A binder for this site has to handle a crowded mix of charged and oily groups. The target, a conjugal transfer TraD family protein from Brucella (possibly one domain of it), presents helices rich in lysine and arginine, interspersed with glutamates and aromatic rings. Burying those charges is costly unless they find partners.

Target sequence: MSVKRKKDLRKKYLLGEIVVRAGLSTADRAFLLGGLLELARLLPDTAEFQRLRNRGEMAFRAKASDPHWQEEPDAAQ

Starting antibody Fv: VH: QVQLQQWGAGLLKPSETLSLTCAVYGGSFSGYSWSWIRQPPGKGLEWIGEIDQSGSADYNPSLKSRVTMSVDTSKNQFSLKVSSVTAADTAVYFCARSDELRAYLDVWGKGTTVTVSS VL: QSVLTQPPSASGTPGQRVSISCSGSSSNIGDSTVWWYQQLPGTAPKLLIFEDFLRPSGVPDRFSGSKSGTSASLAISGLRSEDEADYYCAAEGDDDVGYVFGTGTKVTVL

In silico complex, binder last:
Amino acid sequence: MSVKRKKDLRKKYLLGEIVVRAGLSTADRAFLLGGLLELARLLPDTAEFQRLRNRGEMAFRAKASDPHWQEEPDAAQ
Amino acid sequence: QVQLQQWGAGLLKPSETLSLTCAVYGGSFSGYSWSWIRQPPGKGLEWIGEIDQSGSADYNPSLKSRVTMSVDTSKNQFSLKVSSVTAADTAVYFCARSDELRAYLDVWGKGTTVTVSS
Amino acid sequence: QSVLTQPPSASGTPGQRVSISCSGSSSNIGDSTVWWYQQLPGTAPKLLIFEDFLRPSGVPDRFSGSKSGTSASLAISGLRSEDEADYYCAAEGDDDVGYVFGTGTKVTVL
């Protein structure tokens, strides 16, 4: 129970960090969900999935040098 | 830079209670979870449990019946007790820190060798 | 699954690339970020990779991590004698399990 709740909260926190990192922390919630629903249709073995994954990885690496880096992007890219 | 210093009795007889303490220097106690991990000689790592500053603890199910952790926030310390020890509890014991919002253990103590005699 | 499976050993000569696999399940690696620890002989584990592929400050970029499905991998490029150590993957486990560690891989530099 307690361990399961902590794991769920940590997952939500990390997903929220992605939204902040993308410059979308103040985005319209319906727009954000709509975009994520379109993203969820991509299959992992497609070139587009791999392109997006690689772009995201590069963005994470550009500022992540410490486990507690927690830096918000200035704007959407 | 956060440092963890740990201490406790290193030699025990079977059926005794293992008691270890870890002190936190150079950093905040709040916002983190505090873990104990053990490593038997020549073997891998086993998570024992974690505790936060409120005293809320979670334990590895395989050890839960024998394990108690506690915290003393006034001293920035947390402790481990393992009751009814046997030779299987012989290991190096580490304390470690994780962020409450991120699980991974990012700062570790140097370890305390505990030997349970026959 | 209460443990993550790693090969017991891996080896290479200086300058080579060594890869270490880490196999789990949908309830740990498939549902958690993955971390890697380096344990030099006689020392405490040190965080090497967090959140699947990120490196803490001070960890050289020749260490890289990846994750796919229920498996993860650590690669060491440009292998050096100082990389001779035990390496452990880790993740959050099933309900009430807490942290789970890999079985460990001893890397030998030939």

All structures and outcomes here are computed, and none comes from an experiment. Numbering runs sequentially along each chain. Binder residues carry a VH or VL label, and unlabeled residues belong to the target. Each variant is built on the best design so far, called the reference.

## Variant 1

VH S33K, R102L and A103W come together. VH Ser33 has no steady contact, VH Arg102 lies against Tyr13 and Leu14 while pairing with Glu17, and VH Ala103 rests on Arg10. Predicted affinity falls sharply. No reliable pose emerges, so the deleted salt bridge and the bulky tryptophan are only suspects.

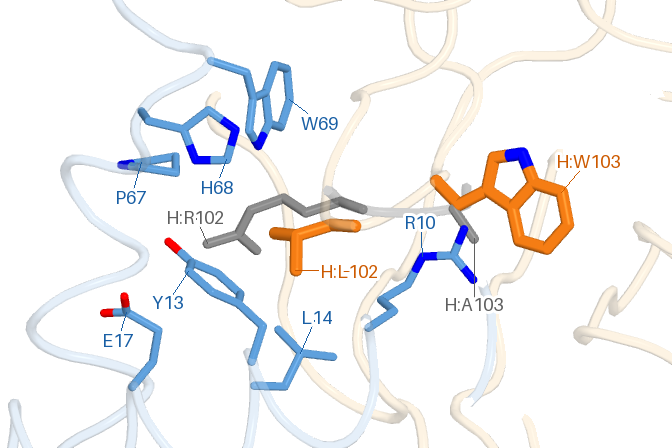
VH R102L and A103W near Arg10, Tyr13 and Glu17, with old side chains gray, new ones orange and target residues blue. In every panel, a dashed line is a polar contact in that particular model; the text goes by what most predictions agree on, which may be fewer bonds.

## Variant 2

VH S33Y, A103G and Y104E replace the idle serine, the alanine on Arg10 and a tyrosine grazing Pro67. The set is predicted to boost binding and becomes the reference. In a shifted pose, VH Tyr33 meets Lys6, and the backbones of VH Leu101 and VH Arg102 hydrogen-bond to Arg10. Glycine may let CDR-H3 settle around that arginine, though no edit can be credited alone.

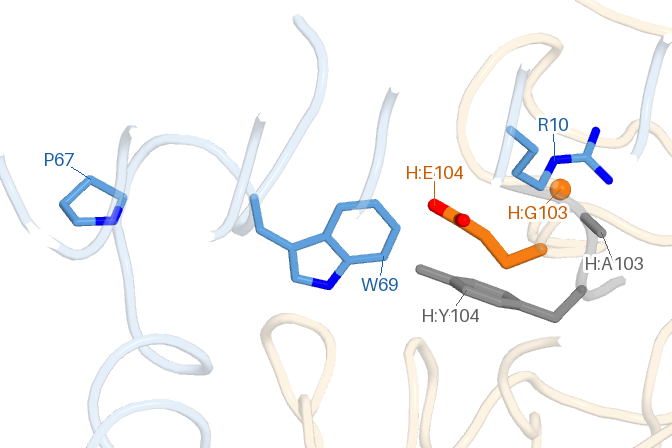
VH Y104E and A103G beside Arg10, Pro67 and Trp69.

## Variant 3

VH D58F replaces a CDR-H2 aspartate that touches Val3 and forms a salt bridge with Lys6. It comes out far behind in the prediction. Phenylalanine still reaches Val3, but the bridge disappears and the pose moves, suggesting that charge matters more here than hydrophobic surface.

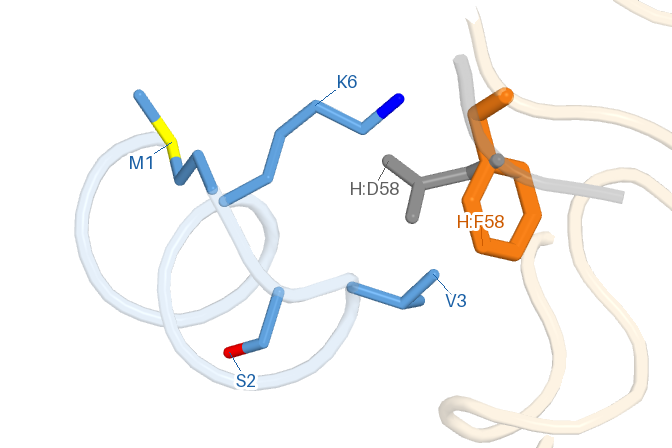
VH D58F with Val3 and Lys6.

## Variant 4

VL P56M, E92L and Y99Q alter a proline against Trp69, a glutamate that touches Lys7 and pairs with Arg10, and a tyrosine brushing Arg10. The combination is computed to be strongly unfavorable and yields no dependable structure. Depriving Arg10 of its acidic partner is a plausible cause.

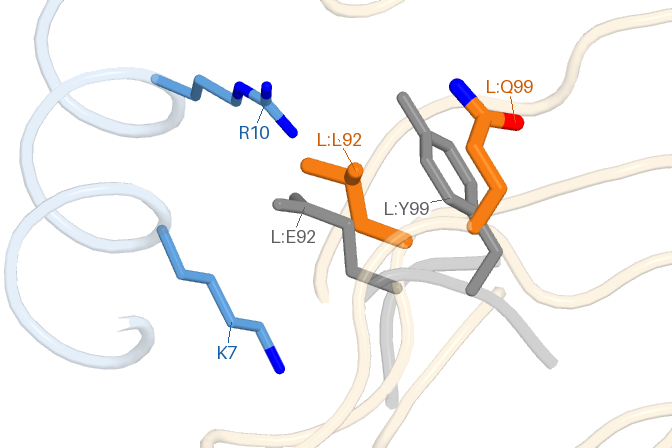
VL E92L and Y99Q near Lys7 and Arg10.

## Variant 5

VL G98M adds a side chain where CDR-L3 only skims Val3. Predicted affinity rises, and the edit is kept. Methionine nestles against Val3, Lys6 and Lys7, while the backbones of VL Asp95 and VL Val97 gain hydrogen bonds to Lys7. Lysine has a long hydrocarbon stem beneath its charge, and a flexible, oily neighbor probably covers it well.

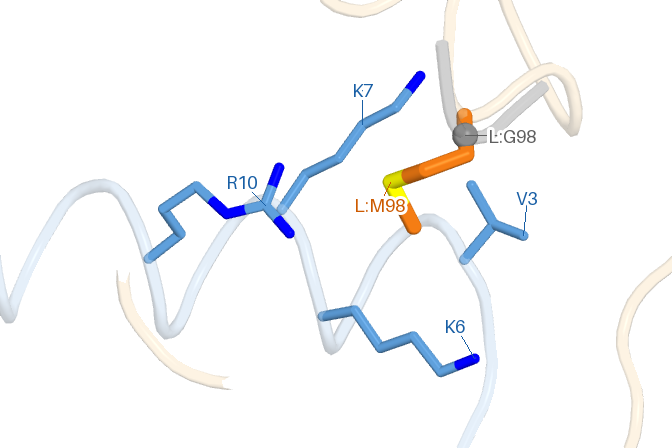
VL G98M among Val3, Lys6, Lys7 and Arg10.

## Variant 6

VH L101P changes a CDR-H3 leucine that leans on Tyr13 and bonds to Arg10 through its backbone. Predicted binding holds about level, so the reference stands. Proline preserves both contacts, which apparently do not require leucine's length.

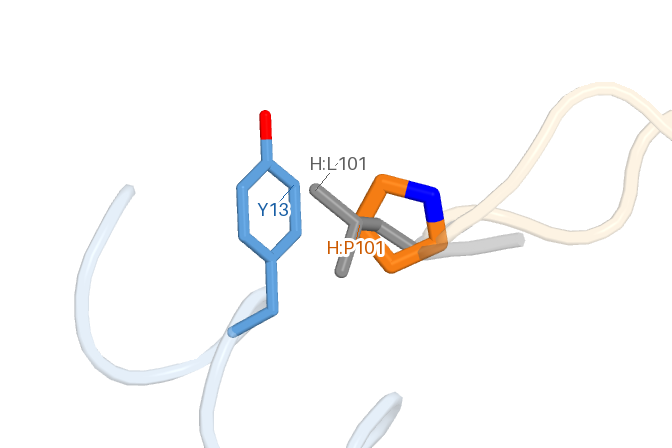
VH L101P beside Tyr13.

## Variant 7

VL F53K, P56A and D96M replace a CDR-L2 ring lying on Glu57 and Phe60, a proline now without steady contact, and an aspartate grazing Val3. Predicted affinity falls steeply. The lysine pairs with Glu57 and still touches Phe60, but the pose shifts and VL framework hydrogen bonds to Arg53 and Arg61 vanish. An added salt bridge may be poor compensation for aromatic packing.

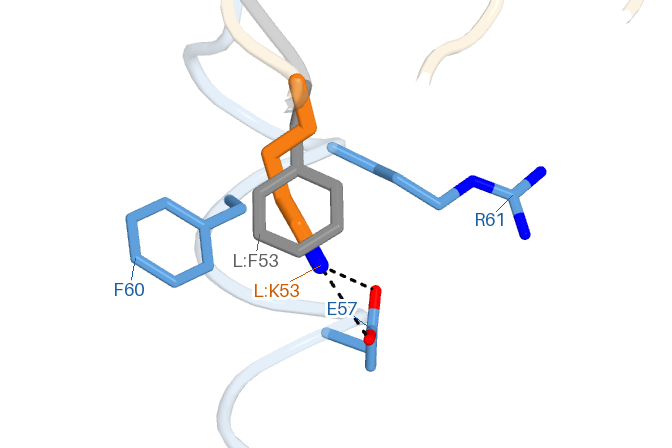
VL F53K with Glu57, Phe60 and Arg61.

## Variant 8

VL P56R, V97I and Y99L edit the same proline, a valine whose backbone bonds to Lys7, and the tyrosine brushing Arg10. The prediction scarcely moves, and none is retained. Arginine reaches Pro67, leucine makes no lasting contact, and isoleucine keeps the backbone bond, which presumably depends little on the side chain.

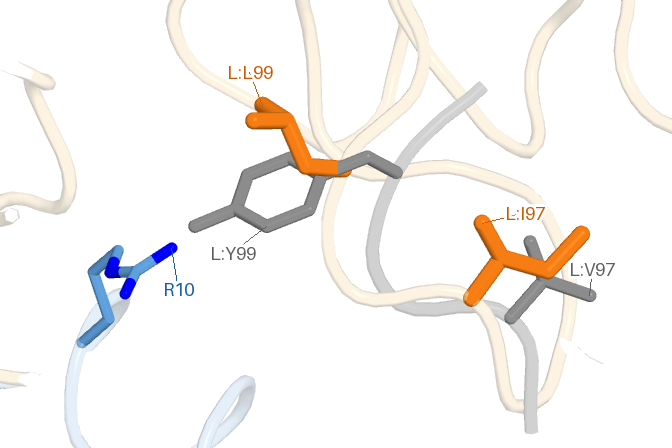
VL V97I and Y99L near Arg10.

## Variant 9

VH L101P, at the Tyr13 contact, joins VL E51R and M98G. VL Glu51 touches Leu14 close to the like-charged Glu17, and VL Met98 covers Val3, Lys6 and Lys7. Together they are predicted to diminish binding greatly. The arginine does pair with Glu17, but the methionine's packing and two CDR-L3 backbone bonds to Lys7 are gone. Undoing that earlier gain likely explains part of the loss.

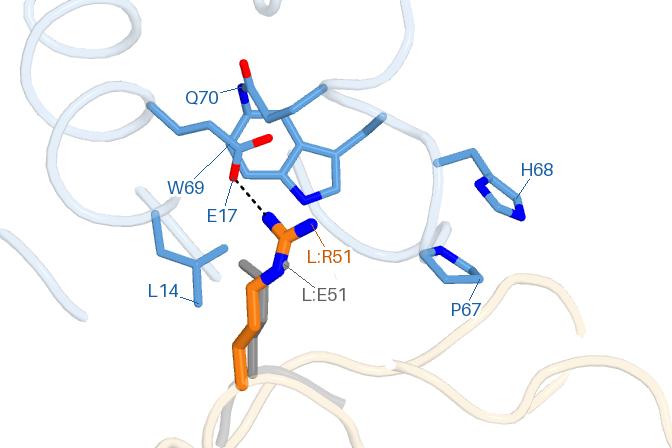
VL E51R near Leu14 and Glu17.

## Variant 10

VH Q53H, L101P and G103A change a glutamine with no steady partner, the leucine on Tyr13 and the glycine skimming Arg10. This variant lands far behind in the prediction, with no trustworthy pose. Proline was tolerated alone, so the trouble may lie with histidine or with a loop that cannot accommodate both proline and alanine.

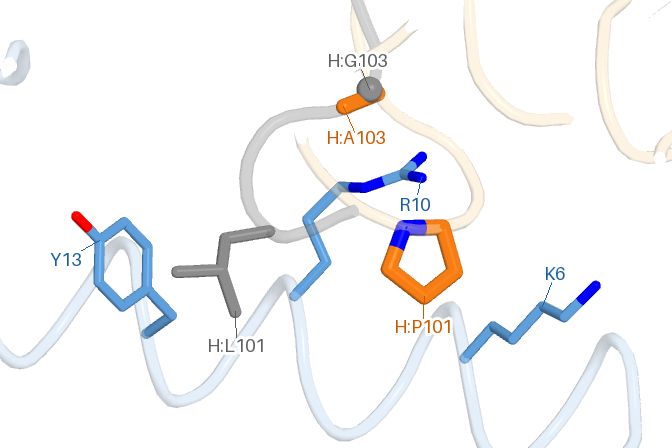
VH L101P and G103A laid onto the reference pose, near Lys6, Arg10 and Tyr13.

## Variant 11

VL D94E lengthens a CDR-L3 acid at the edge of Lys7. Predicted affinity is essentially unchanged, and the edit is left out. Glutamate makes the same glancing contact, so its extra reach seems to offer nothing.

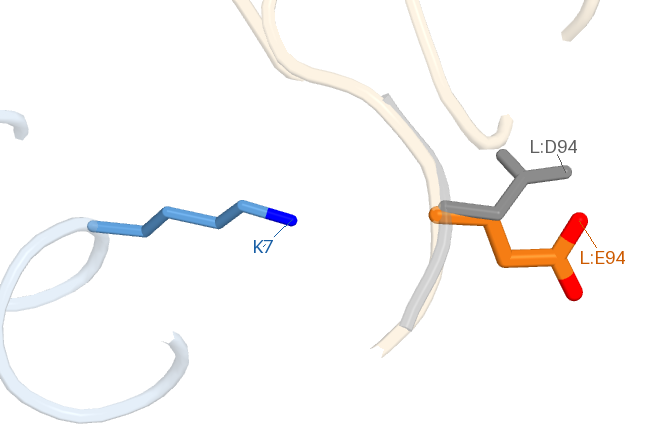
VL D94E beside Lys7.

## Variant 12

VH R102Y and D106N accompany VL M98S. They replace the arginine engaging Arg10, Tyr13 and Glu17, an aspartate currently without steady contact, and the methionine over Val3, Lys6 and Lys7. The result is computed to be highly unfavorable. Its pose is uncertain, but giving up a salt bridge and a hydrophobic contact together could account for that.

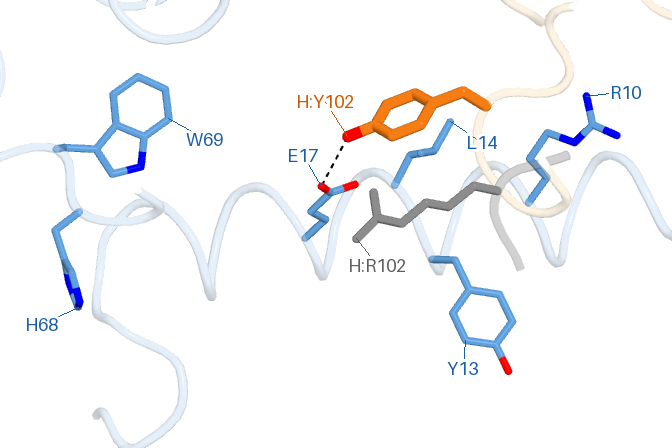
VH R102Y near Arg10, Tyr13 and Glu17.

## Variant 13

VH L101P is combined with VL D52N and L54A. The VH leucine sits on Tyr13, the VL aspartate has no steady contact, and the VL leucine meets Phe60. The variant comes out ahead in the prediction, and all three edits enter the reference.

Proline keeps the old contacts, asparagine stays unengaged, and alanine only brushes Phe60. Meanwhile VL Phe53 gains Arg61, and VH Glu104 and VL Phe50 reach Pro67. Since proline alone was neutral, the CDR-L2 edits probably contribute, perhaps by letting their neighbors settle closer.

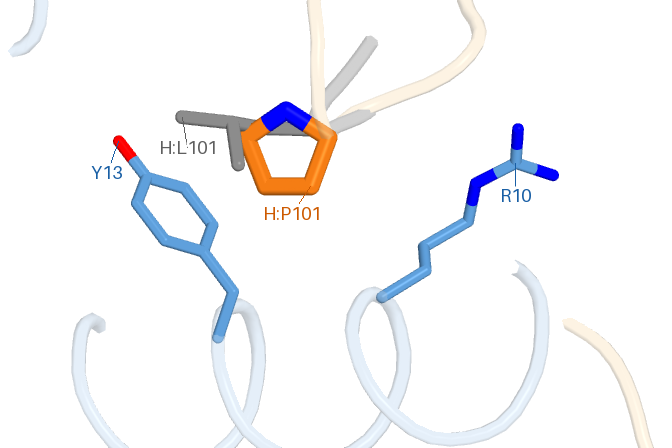
VH L101P with Arg10 and Tyr13.

## Variant 14

VH Y32S and Y33D replace CDR-H1 rings on His68 and Lys6, respectively, while VL P56I replaces a proline grazing Ala64 and Ser65. Computed binding stays about even, leaving the reference in place. Serine loses His68, aspartate forms a salt bridge with Lys6, and isoleucine touches Pro67. Gains and losses may cancel.

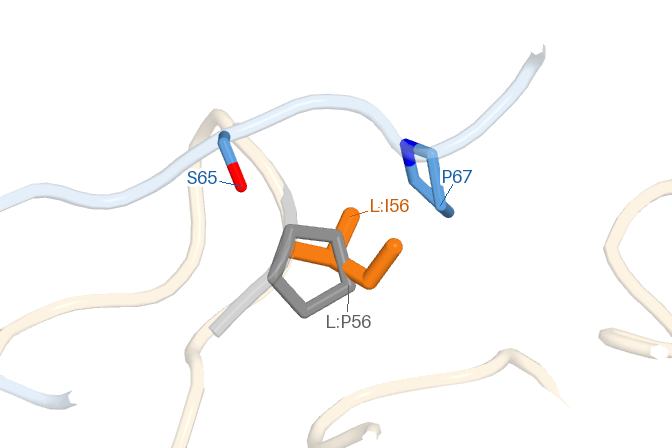
VL P56I near Ser65 and Pro67.

## Variant 15

VH D58Q and G103S come with VL F50W, changing the acid paired with Lys6, the glycine by Arg10 and a framework ring on Pro67. Predicted affinity falls a long way, and no pose is convincing. Losing the acid fits the result for VH D58F, although either enlarged side chain could also crowd the interface.

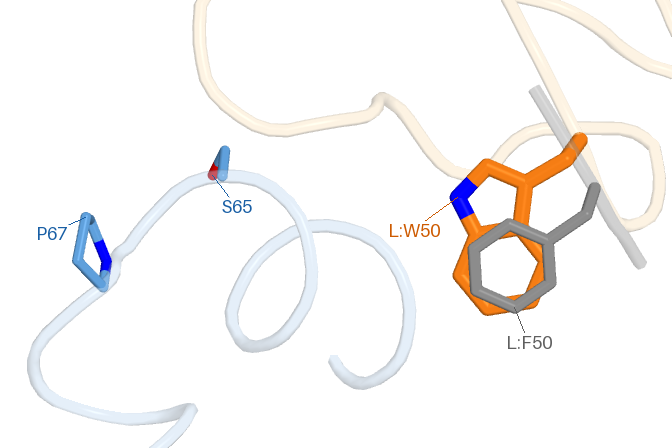
VL F50W beside Ser65 and Pro67.

## Variant 16

VH D106A trims a CDR-H3 aspartate in faint contact with His68. The edit is predicted to diminish binding. Alanine has no stable partner, and across the interface VL Arg55 loses Ala64 while VL Ser57 loses its backbone bond to Asp66. The aspartate may support the fit to this target loop indirectly.

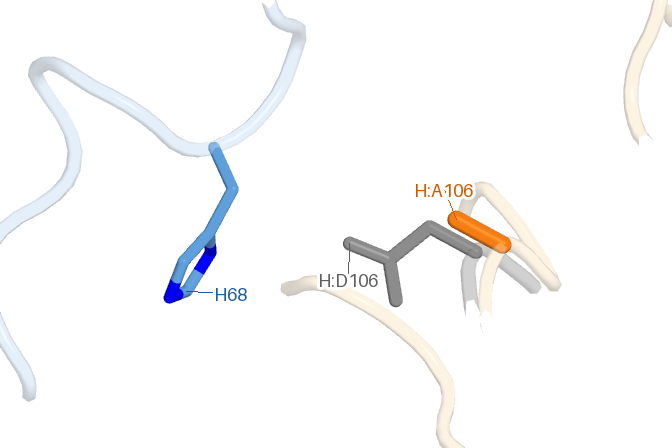
VH D106A near His68.

## Variant 17

VH D99T swaps a CDR-H3 aspartate resting against His68 for a branched, neutral residue. It is computed to be very unfavorable, with no reliable pose. That single contact does not explain so large a loss, and a role in loop shape or charge balance is possible.

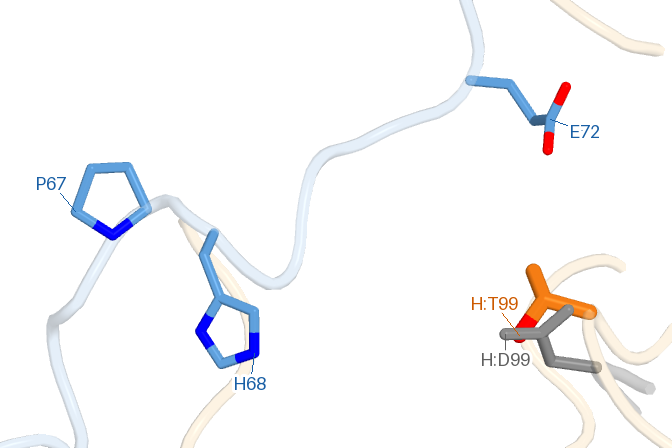
VH D99T with Pro67, His68 and Glu72.

## Variant 18

VH Y33L, R102G and D106G replace the tyrosine on Lys6, the arginine spanning Tyr13, Glu17 and Pro67, and the aspartate by His68. The variant comes out behind in the prediction. In a shifted pose, leucine still covers Lys6, but VH Gly102 keeps only the backbone bond to Arg10 and VH Gly106 makes no steady contact. Both glycines may contribute, given that removing VH Asp106 was unfavorable by itself.

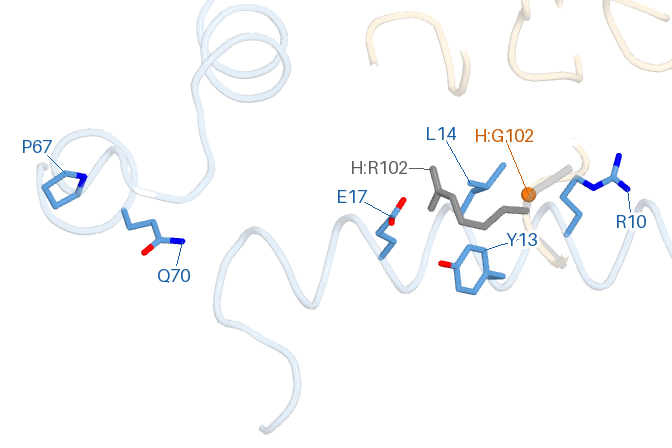
VH R102G near Arg10, Tyr13, Glu17 and Pro67.

## What the predictions favor

The best design is variant 13, whose modelled interface is confident and whose predicted binding is far ahead of the start. It carries VH S33Y, L101P, A103G and Y104E, plus VL D52N, L54A and G98M.

Final sequence: VH: QVQLQQWGAGLLKPSETLSLTCAVYGGSFSGYYWSWIRQPPGKGLEWIGEIDQSGSADYNPSLKSRVTMSVDTSKNQFSLKVSSVTAADTAVYFCARSDEPRGELDVWGKGTTVTVSS VL: QSVLTQPPSASGTPGQRVSISCSGSSSNIGDSTVWWYQQLPGTAPKLLIFENFARPSGVPDRFSGSKSGTSASLAISGLRSEDEADYYCAAEGDDDVMYVFGTGTKVTVL

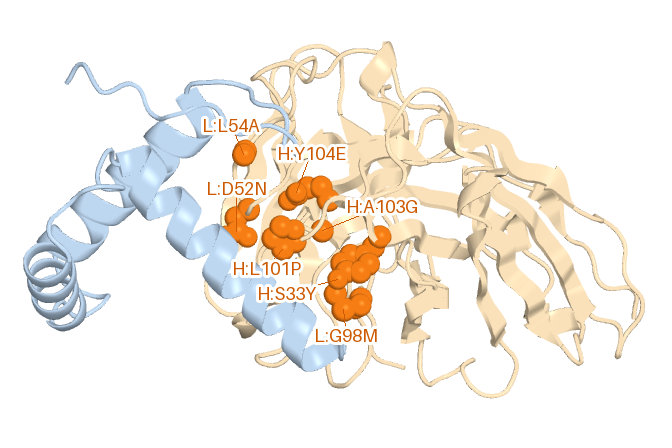
The final complex, with the target pale blue, the binder pale orange and side chains that differ from the start as orange spheres.

The predictions favor meeting the target's basic helix with both charge and oily surface. Acids at VH 50 and 58 pair with Lys6, one at VL 92 with Arg10, and one at VL 31 with Lys11. Methionine at VL 98 covers Val3 and the neighboring lysines, while the CDR-H3 and CDR-L3 backbones hydrogen-bond to Arg10 and Lys7. Single edits give the clearest support for VL Met98 and for aspartates at VH 58, 99 and 106.

Combined edits suggest, less firmly, keeping arginine at VH 102 for Tyr13 and Glu17, glycine at VH 103 beside Arg10, and an aromatic ring at VL 53 against Phe60. VH 101 accepts leucine or proline, and VL 94 takes either acid. The predictions argue against neutralizing the acids that face Lys6 and Arg10, adding bulk at VH 103, or sacrificing established packing on the assumption that a new salt bridge will repay it.